# Edits at the interface of a minibinder against an archaeal HTH dtxR-type domain

The surface covered by the binder combined one end of a target helix, the loop that followed it, and two neighboring strands with the turn between them. It offered exposed nonpolar and aromatic side chains, with charged residues of both signs around them. The target was the HTH dtxR-type domain-containing protein from Candidatus Altarchaeota, and the binder was a 94-residue minibinder. Structures and outcomes alike were computed: a prediction model's judgment of the interface, not a laboratory measurement, decided how each edit was labelled.

Target sequence: MLKSEFKNYSKNIEDYLEAIYNIISEKGYVRTKNIAEELNVTPPSVSAMLQKLESEKLIIYEKYSGAVLTDKGKQIAKSIKHRHDTLTKILKVMLVPDAVAKADACKLEHNLSPESINQLTNFVEFIESKKECADLLEEFKNFCETR

Starting design: SEVLEPAEGLSPEQLRRRIRLLARMIAEGFMDDVRAAYPPEEIPEYIRMALHPAERFARHLGYDVEESKRAARRAFERKLRRFLAGEDDDGDDD

In the starting model, the binder's N-terminal loop ran along target residues Ile24, Gly28 and Tyr29, with Leu4 at its center. Helix 1 of the binder continued over Tyr29, Arg31 and Tyr64 of the target, where binder Asp32 formed salt bridges with target Arg31 and Lys33. Helix 2 lay against the strands: binder Phe57 packed on Ile60, Glu62 and Val68, while binder Arg56 paired with Glu54 and Glu62. Each step below was compared with the template, meaning the best design up to that point.

## 1. L4Y

The first edit, L4Y, replaced a leucine in the binder's N-terminal loop with tyrosine. It was predicted to destabilize the complex strongly, and the template stayed as it was. Leu4 had packed on target Tyr29 and Val68, and its backbone had shared a hydrogen bond with the backbone of Gly28. With Tyr4 the model settled on no reliable placement, so no new contacts could be read. The larger, partly polar ring probably did not fit the space that leucine had filled.

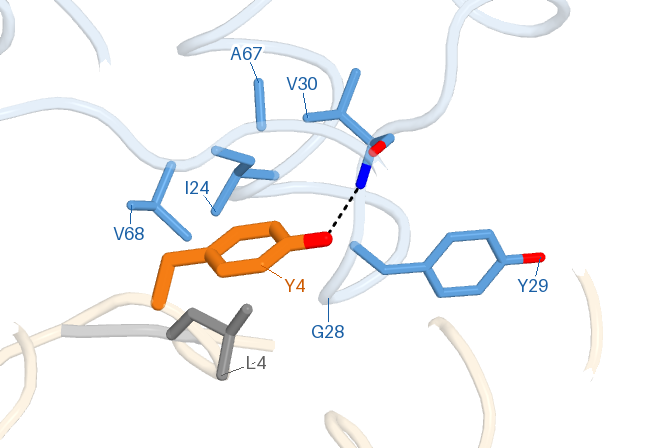
Close-up of L4Y, with the old side chain in gray, the new one in orange, and target residues Ile24, Gly28, Tyr29, Val30, Ala67 and Val68 in blue. These views use one predicted model apiece and draw its polar contacts as dashes; the description keeps to bonds found in a majority of the models.

## 2. L4K

The same loop position was edited again, this time to lysine. L4K, too, was predicted to destabilize the complex by a wide margin, and the template was kept. The contacts at stake were again the packing on target Tyr29 and Val68 and the backbone pairing with Gly28. The prediction gave no dependable pose for Lys4. A likely reason is that a charged side chain was a poor substitute for leucine beside a valine and an aromatic ring.

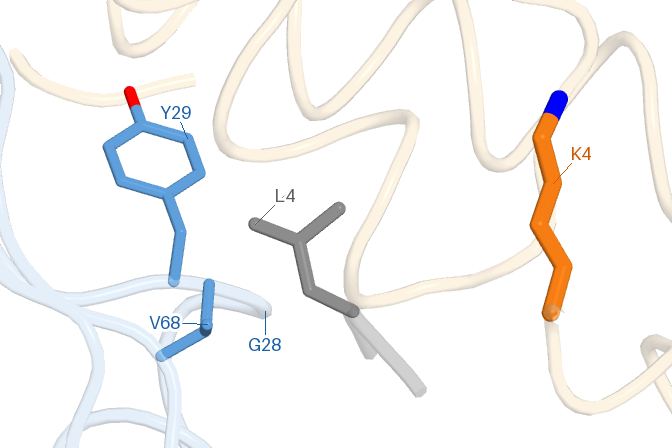
Close-up of L4K, the variant laid onto the earlier design's pose, with target residues Gly28, Tyr29 and Val68.

## 3. E2D and P6K

Two edits in the N-terminal loop were made together: E2D, which shortened an acidic side chain, and P6K, which exchanged a proline for lysine. The pair was predicted to stabilize the complex, and both edits were carried into the template. Residue 2 touched target Gly28 only lightly before and after. Pro6 had made slight contact with target Asp71, whereas Lys6 formed a salt bridge with it, as opposite charges would allow. Elsewhere, binder Met25 now packed on Arg31, and the His60 side chain gained a hydrogen bond to the backbone of Leu69. The new salt bridge may have helped, but the two edits were not separated.

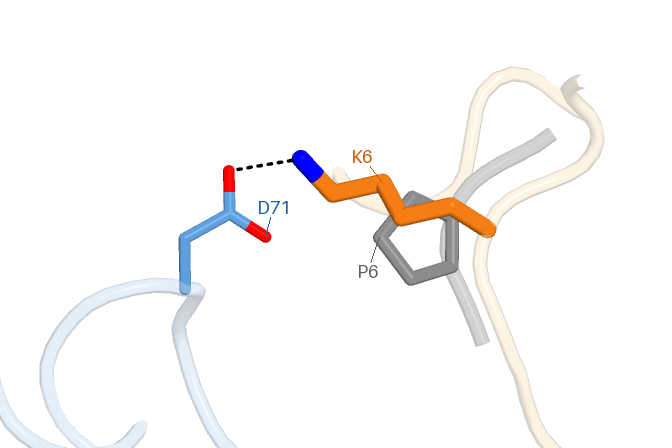
Close-up of P6K, with target residue Asp71.

## 4. R56S and F57I

This step changed two neighbors on helix 2, R56S and F57I. Together they were predicted to destabilize the complex severely, so the template did not change. Arg56 had formed salt bridges with target Glu54 and Glu62, packed on Ile60, and hydrogen-bonded through its side chain to the backbone of Tyr61. Phe57 had packed on Ile60, Glu62 and Val68. No trustworthy pose emerged for the double variant. Serine lacks arginine's charge and isoleucine lacks an aromatic ring; either loss could have mattered, and this step could not tell them apart.

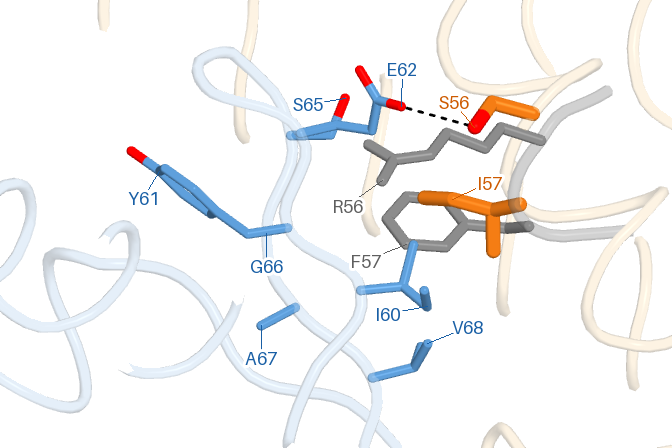
Close-up of F57I and R56S, with target residues Ile60, Tyr61, Glu62, Ser65, Gly66, Ala67 and Val68.

## 5. D33R

D33R reversed the charge of a helix 1 residue facing the target's turn. The edit was predicted to stabilize the complex, and Arg33 joined the template. Both the old aspartate and the new arginine packed on target Tyr64, and binder Leu61 lost its packing on Val68. The listed contacts therefore did not account for the gain. One possibility is that the longer arginine covered more of the tyrosine ring.

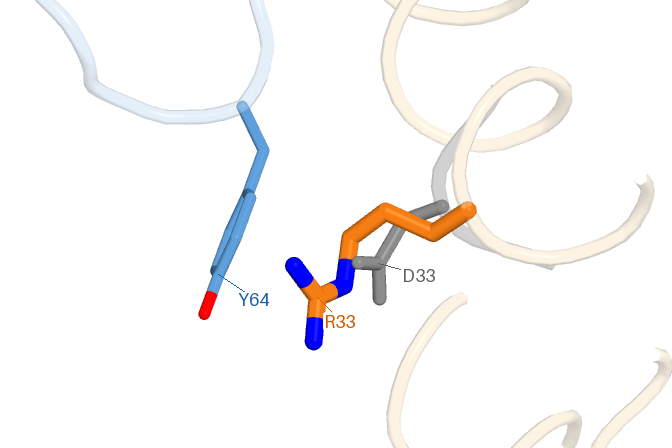
Close-up of D33R, with target residue Tyr64.

## 6. I26V and F57N

Here I26V trimmed a helix 1 side chain while F57N put a polar amide on helix 2. The combination was predicted to destabilize the complex strongly and was not carried forward. Ile26 had only grazed target Tyr64 and Ser65. Phe57, by contrast, had packed on Ile60, Glu62, Ala67 and Val68. The model could not place the variant with any confidence. Asparagine is smaller and more polar than phenylalanine, which probably suited this largely nonpolar patch poorly, although the share due to I26V remained unknown.

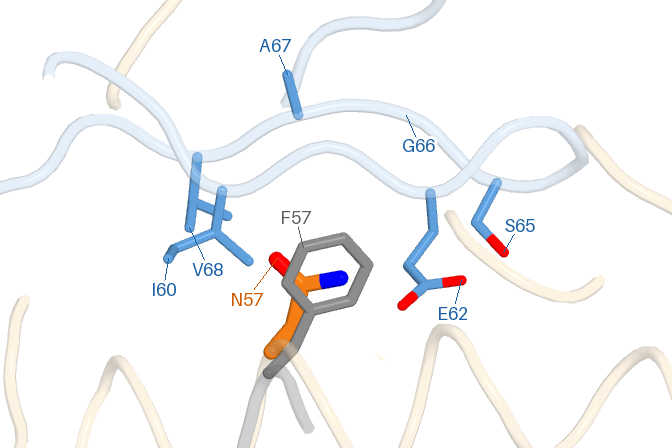
Close-up of F57N, the variant laid onto the earlier design's pose, with target residues Ile60, Glu62, Ser65, Gly66, Ala67 and Val68.

## 7. D2S and H60V

D2S, in the N-terminal loop, was paired with H60V, on helix 2. This pair was predicted to be strongly destabilizing, and the template was retained. Ser2 still made only slight contact, now with target Lys27 as well as Gly28. At position 60, packing on Ile60 survived, but packing on Thr70 and the side-chain hydrogen bond to the backbone of Leu69 were lost. Valine's side chain cannot form such a bond. Contacts also disappeared on helix 1: Met25 with Arg31, and the side chain of Glu28 with Tyr29 and Arg31. The two edits could not be weighed separately.

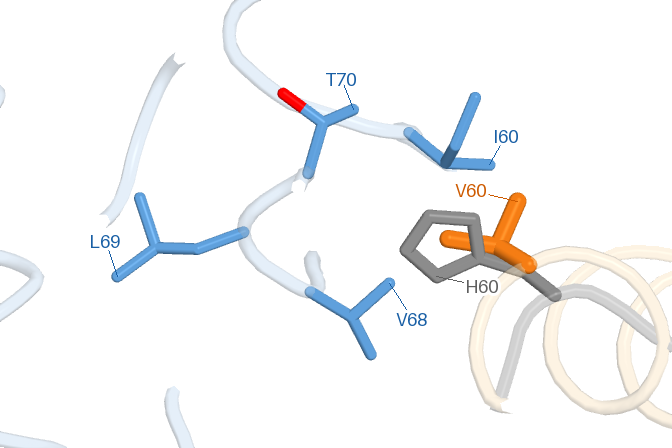
Close-up of H60V, with target residues Ile60, Val68, Leu69 and Thr70.

## 8. D2N

D2N removed the negative charge at loop position 2 while nearly preserving the side chain's size. It was predicted to leave the stability of the complex essentially unchanged, and the template stood. Both residues brushed against target Gly28 and did little else. Binder Met25 gained packing on Ser65, while Glu28 lost its hydrogen bond to Tyr29. With so little contact at position 2, its charge probably counted for little.

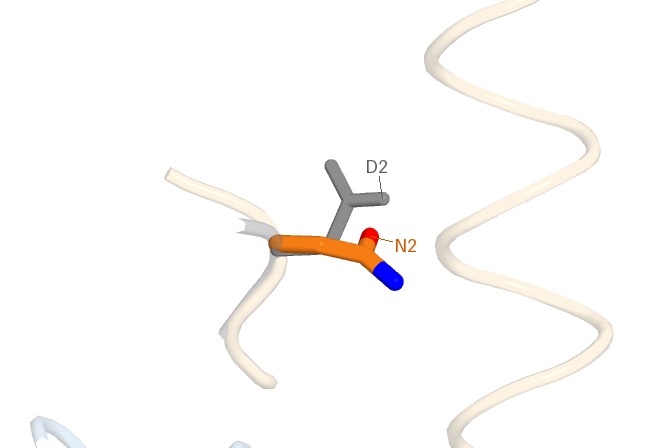
Close-up of D2N, where no target residue was close enough to be drawn.

## 9. E5Y

The next edit, E5Y, exchanged an acidic loop residue for an aromatic one. Predicted stability hardly moved, and the edit was not adopted. Glu5 had formed a salt bridge with target Lys74; Tyr5 instead packed on Lys74 and Ile24. The new packing plausibly offset the lost charge pairing.

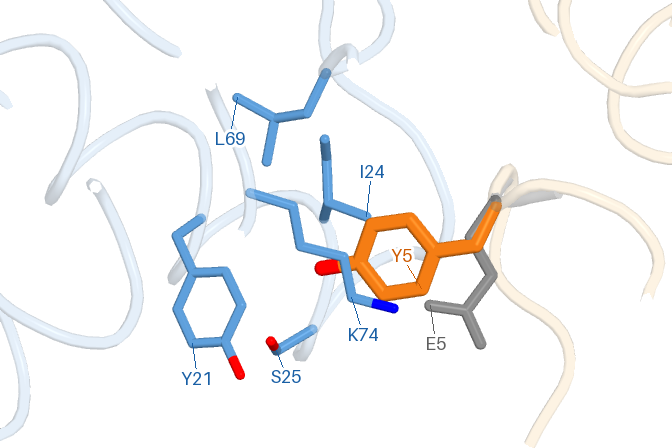
Close-up of E5Y, with target residues Tyr21, Ile24, Ser25, Leu69 and Lys74.

## 10. H60Y

H60Y placed a larger aromatic side chain on helix 2. The complex was predicted to be about as stable as before, so the template remained in place. His60 had packed on target Ile60 and Thr70 and hydrogen-bonded to the backbone of Leu69. Tyr60 kept that packing, added Val68, and directed its hydrogen bond to the backbone of Asp71 instead. Binder Glu28 also gained packing on Arg31. Tyrosine, like histidine, can both pack and hydrogen-bond, which may explain why the exchange was tolerated.

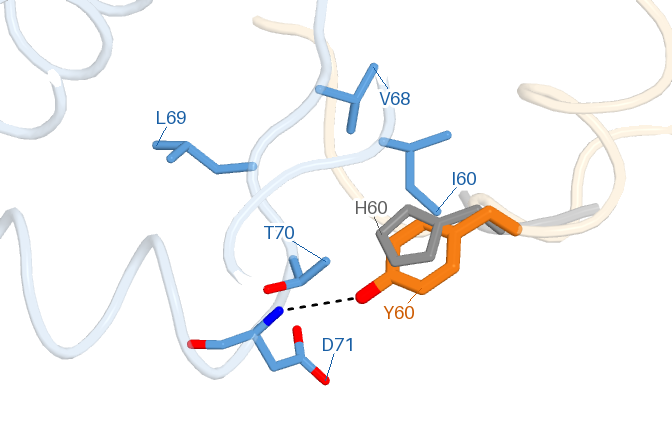
Close-up of H60Y, with target residues Ile60, Val68, Leu69, Thr70 and Asp71.

## 11. R56P

R56P tested the helix 2 arginine on its own. The edit was predicted to destabilize the complex strongly, and the template was left alone. Arg56 had engaged target Glu54 and Glu62 through salt bridges, packed on Ile60, and bonded to the backbone of Tyr61. No secure pose was obtained with Pro56. Proline carries no charge to pair with the two glutamates and also tends to disrupt helices; the prediction did not distinguish these effects.

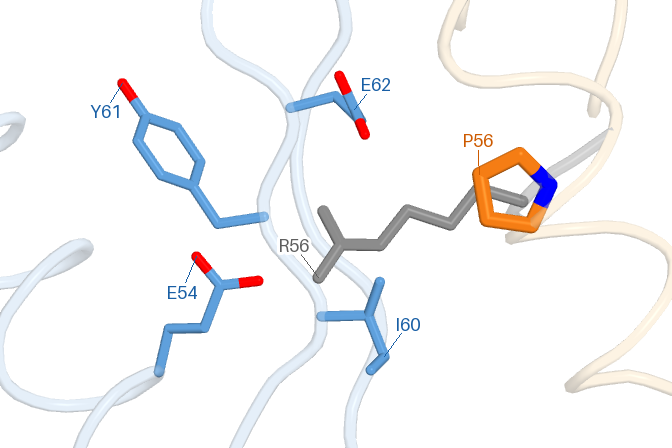
Close-up of R56P, the variant laid onto the earlier design's pose, with target residues Glu54, Ile60, Tyr61 and Glu62.

## 12. L21S

On helix 1, L21S replaced a nonpolar side chain with a small polar one. A large destabilization of the complex was predicted, and the edit was dropped. Leu21 had packed on target Gly28 and Tyr29, but Ser21 made only marginal contact with Tyr29. Nearby, Arg24 lost its packing on Tyr29 and Glu28 its hydrogen bond to the same residue. Serine was probably too small and too polar to replace leucine against the tyrosine.

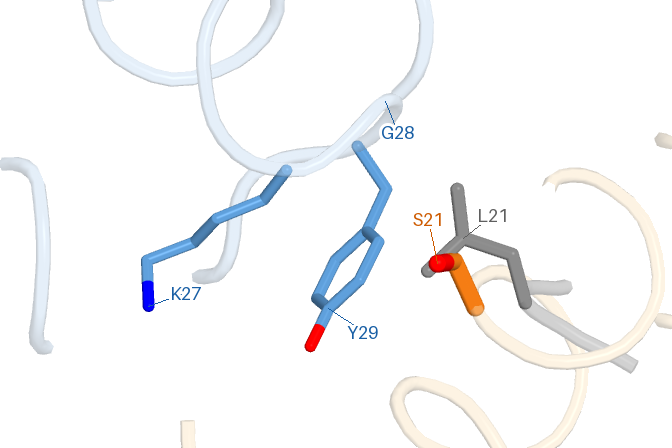
Close-up of L21S, with target residues Lys27, Gly28 and Tyr29.

## 13. F57Y

F57Y changed the helix 2 phenylalanine alone, keeping the ring and adding a hydroxyl group. Even so, it was predicted to destabilize the complex strongly, and Phe57 stayed in the template. That residue had packed on target Ile60, Glu62, Ala67 and Val68. The model offered no convincing pose for Tyr57. The added polar group may have been unwelcome in such a nonpolar contact.

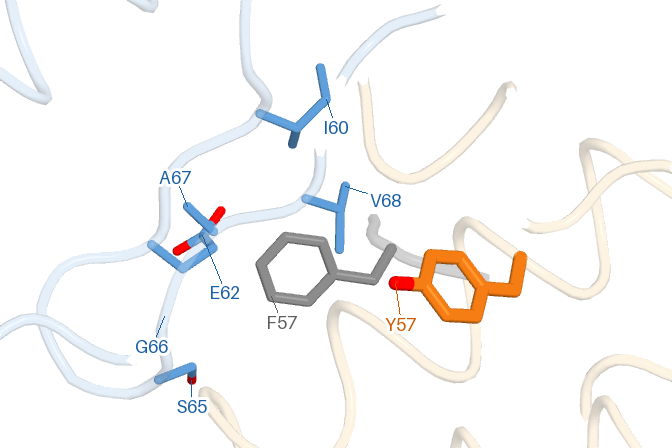
Close-up of F57Y, the variant laid onto the earlier design's pose, with target residues Ile60, Glu62, Ser65, Gly66, Ala67 and Val68.

## 14. L21E

Position 21 was edited once more, now to a charged residue. L21E was predicted to be strongly destabilizing, and the template kept its leucine. Glu21 touched target Lys27 and Tyr29 only weakly, in place of leucine's packing on Gly28 and Tyr29. The N-terminal loop suffered as well: Val3 lost its packing on Ile24, and Leu4 lost both its packing on Tyr29 and its backbone bond with Gly28. A charged side chain was probably a poor match for the surface that leucine had covered.

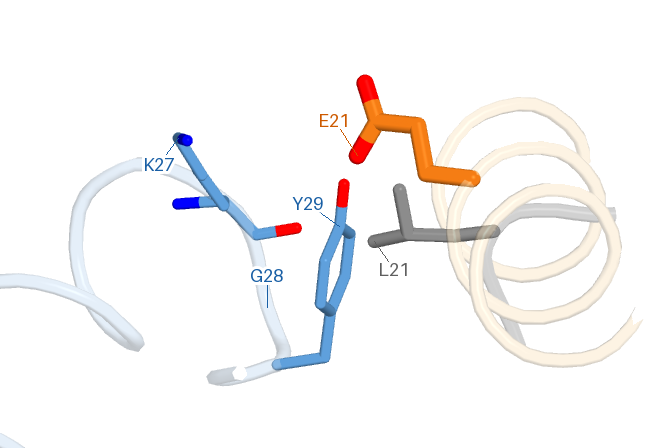
Close-up of L21E, with target residues Lys27, Gly28 and Tyr29.

## 15. I26A and E28M

Two helix 1 edits were combined, I26A and E28M. The pair was predicted to destabilize the complex strongly, and neither entered the template. Ile26 had made only passing contact with target Tyr64 and Ser65. Glu28 had hydrogen-bonded to Tyr29, formed a salt bridge with Arg31, and bonded to Arg31 through its own backbone. No reliable pose was found for the variant. Methionine cannot supply the charge that paired with Arg31, but the effect could not be assigned to either edit.

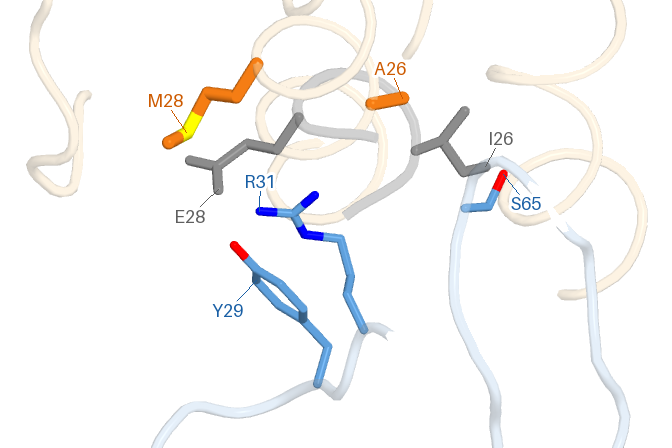
Close-up of E28M and I26A, the variant laid onto the earlier design's pose, with target residues Tyr29, Arg31 and Ser65.

## 16. R24N

R24N shortened a helix 1 side chain and removed its charge. It was predicted to make almost no difference to the stability of the complex, and the template was unchanged. Arg24 had packed on target Tyr29, which Asn24 barely reached. The side chain of Glu28 also lost its hydrogen bond to Tyr29 and its salt bridge with Arg31. The contacts alone did not explain why these losses cost so little.

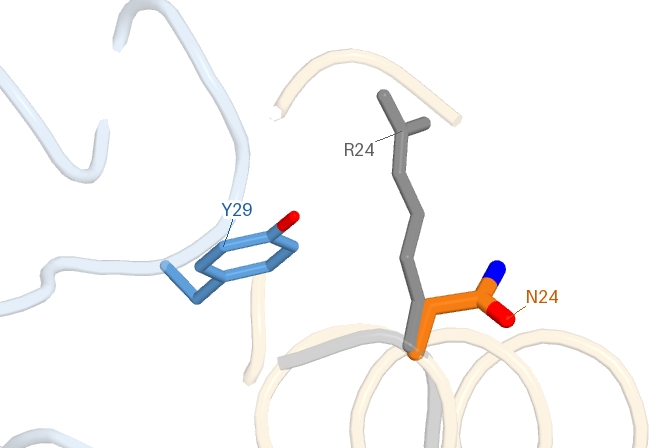
Close-up of R24N, with target residue Tyr29.

## The resulting design

The best design was the template established by D33R, which also carried E2D and P6K. Relative to the starting design, it was predicted to stabilize the complex by a large margin, with a confidently modelled interface.

Final design: SDVLEKAEGLSPEQLRRRIRLLARMIAEGFMDRVRAAYPPEEIPEYIRMALHPAERFARHLGYDVEESKRAARRAFERKLRRFLAGEDDDGDDD

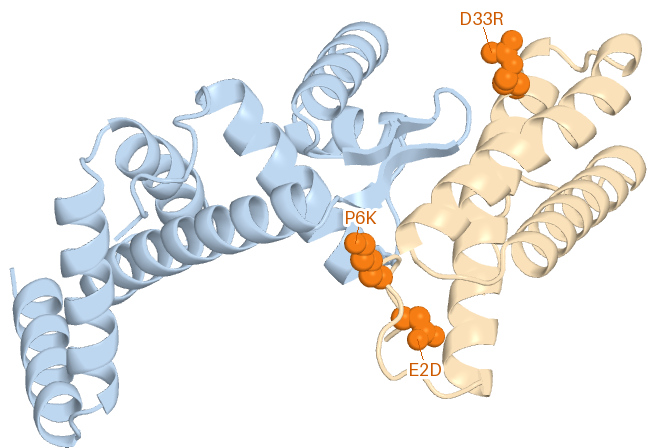
The whole final complex, with the target in pale blue, the binder in pale orange, and the side chains that differ from the start as orange spheres.

## What this target wants from a binder

The predictions favored a nonpolar core in two parts. Against target Gly28 and Tyr29, binder positions 4 and 21 called for leucine: tyrosine and lysine failed to replace it at position 4, as did serine and glutamate at position 21. Against Ile60, Ala67 and Val68, position 57 favored phenylalanine. Tyrosine alone was predicted to be strongly destabilizing there, while isoleucine and asparagine were tested only alongside other edits.

Around this core, charge mattered where it met a partner. Arginine at position 56 suited target Glu54 and Glu62, and replacing it with proline was costly, though proline's effect on the helix may have contributed. Lysine at position 6 matched Asp71, but its benefit was never separated from that of E2D. Arginine at position 33 was favored beside Tyr64, for reasons the contacts left open.

Other positions were more forgiving. Position 2 accepted asparagine, position 5 tyrosine, and position 24 asparagine, each with little predicted change. Position 60 accepted tyrosine, which could still pack and hydrogen-bond; valine was unfavorable only in combination with D2S. Positions 26 and 28 remained unresolved, because their edits were always combined with others. Overall, the predictions favored keeping the leucines, Phe57 and Arg56, avoiding polar or charged replacements within the nonpolar core, and exploring variation at the edges.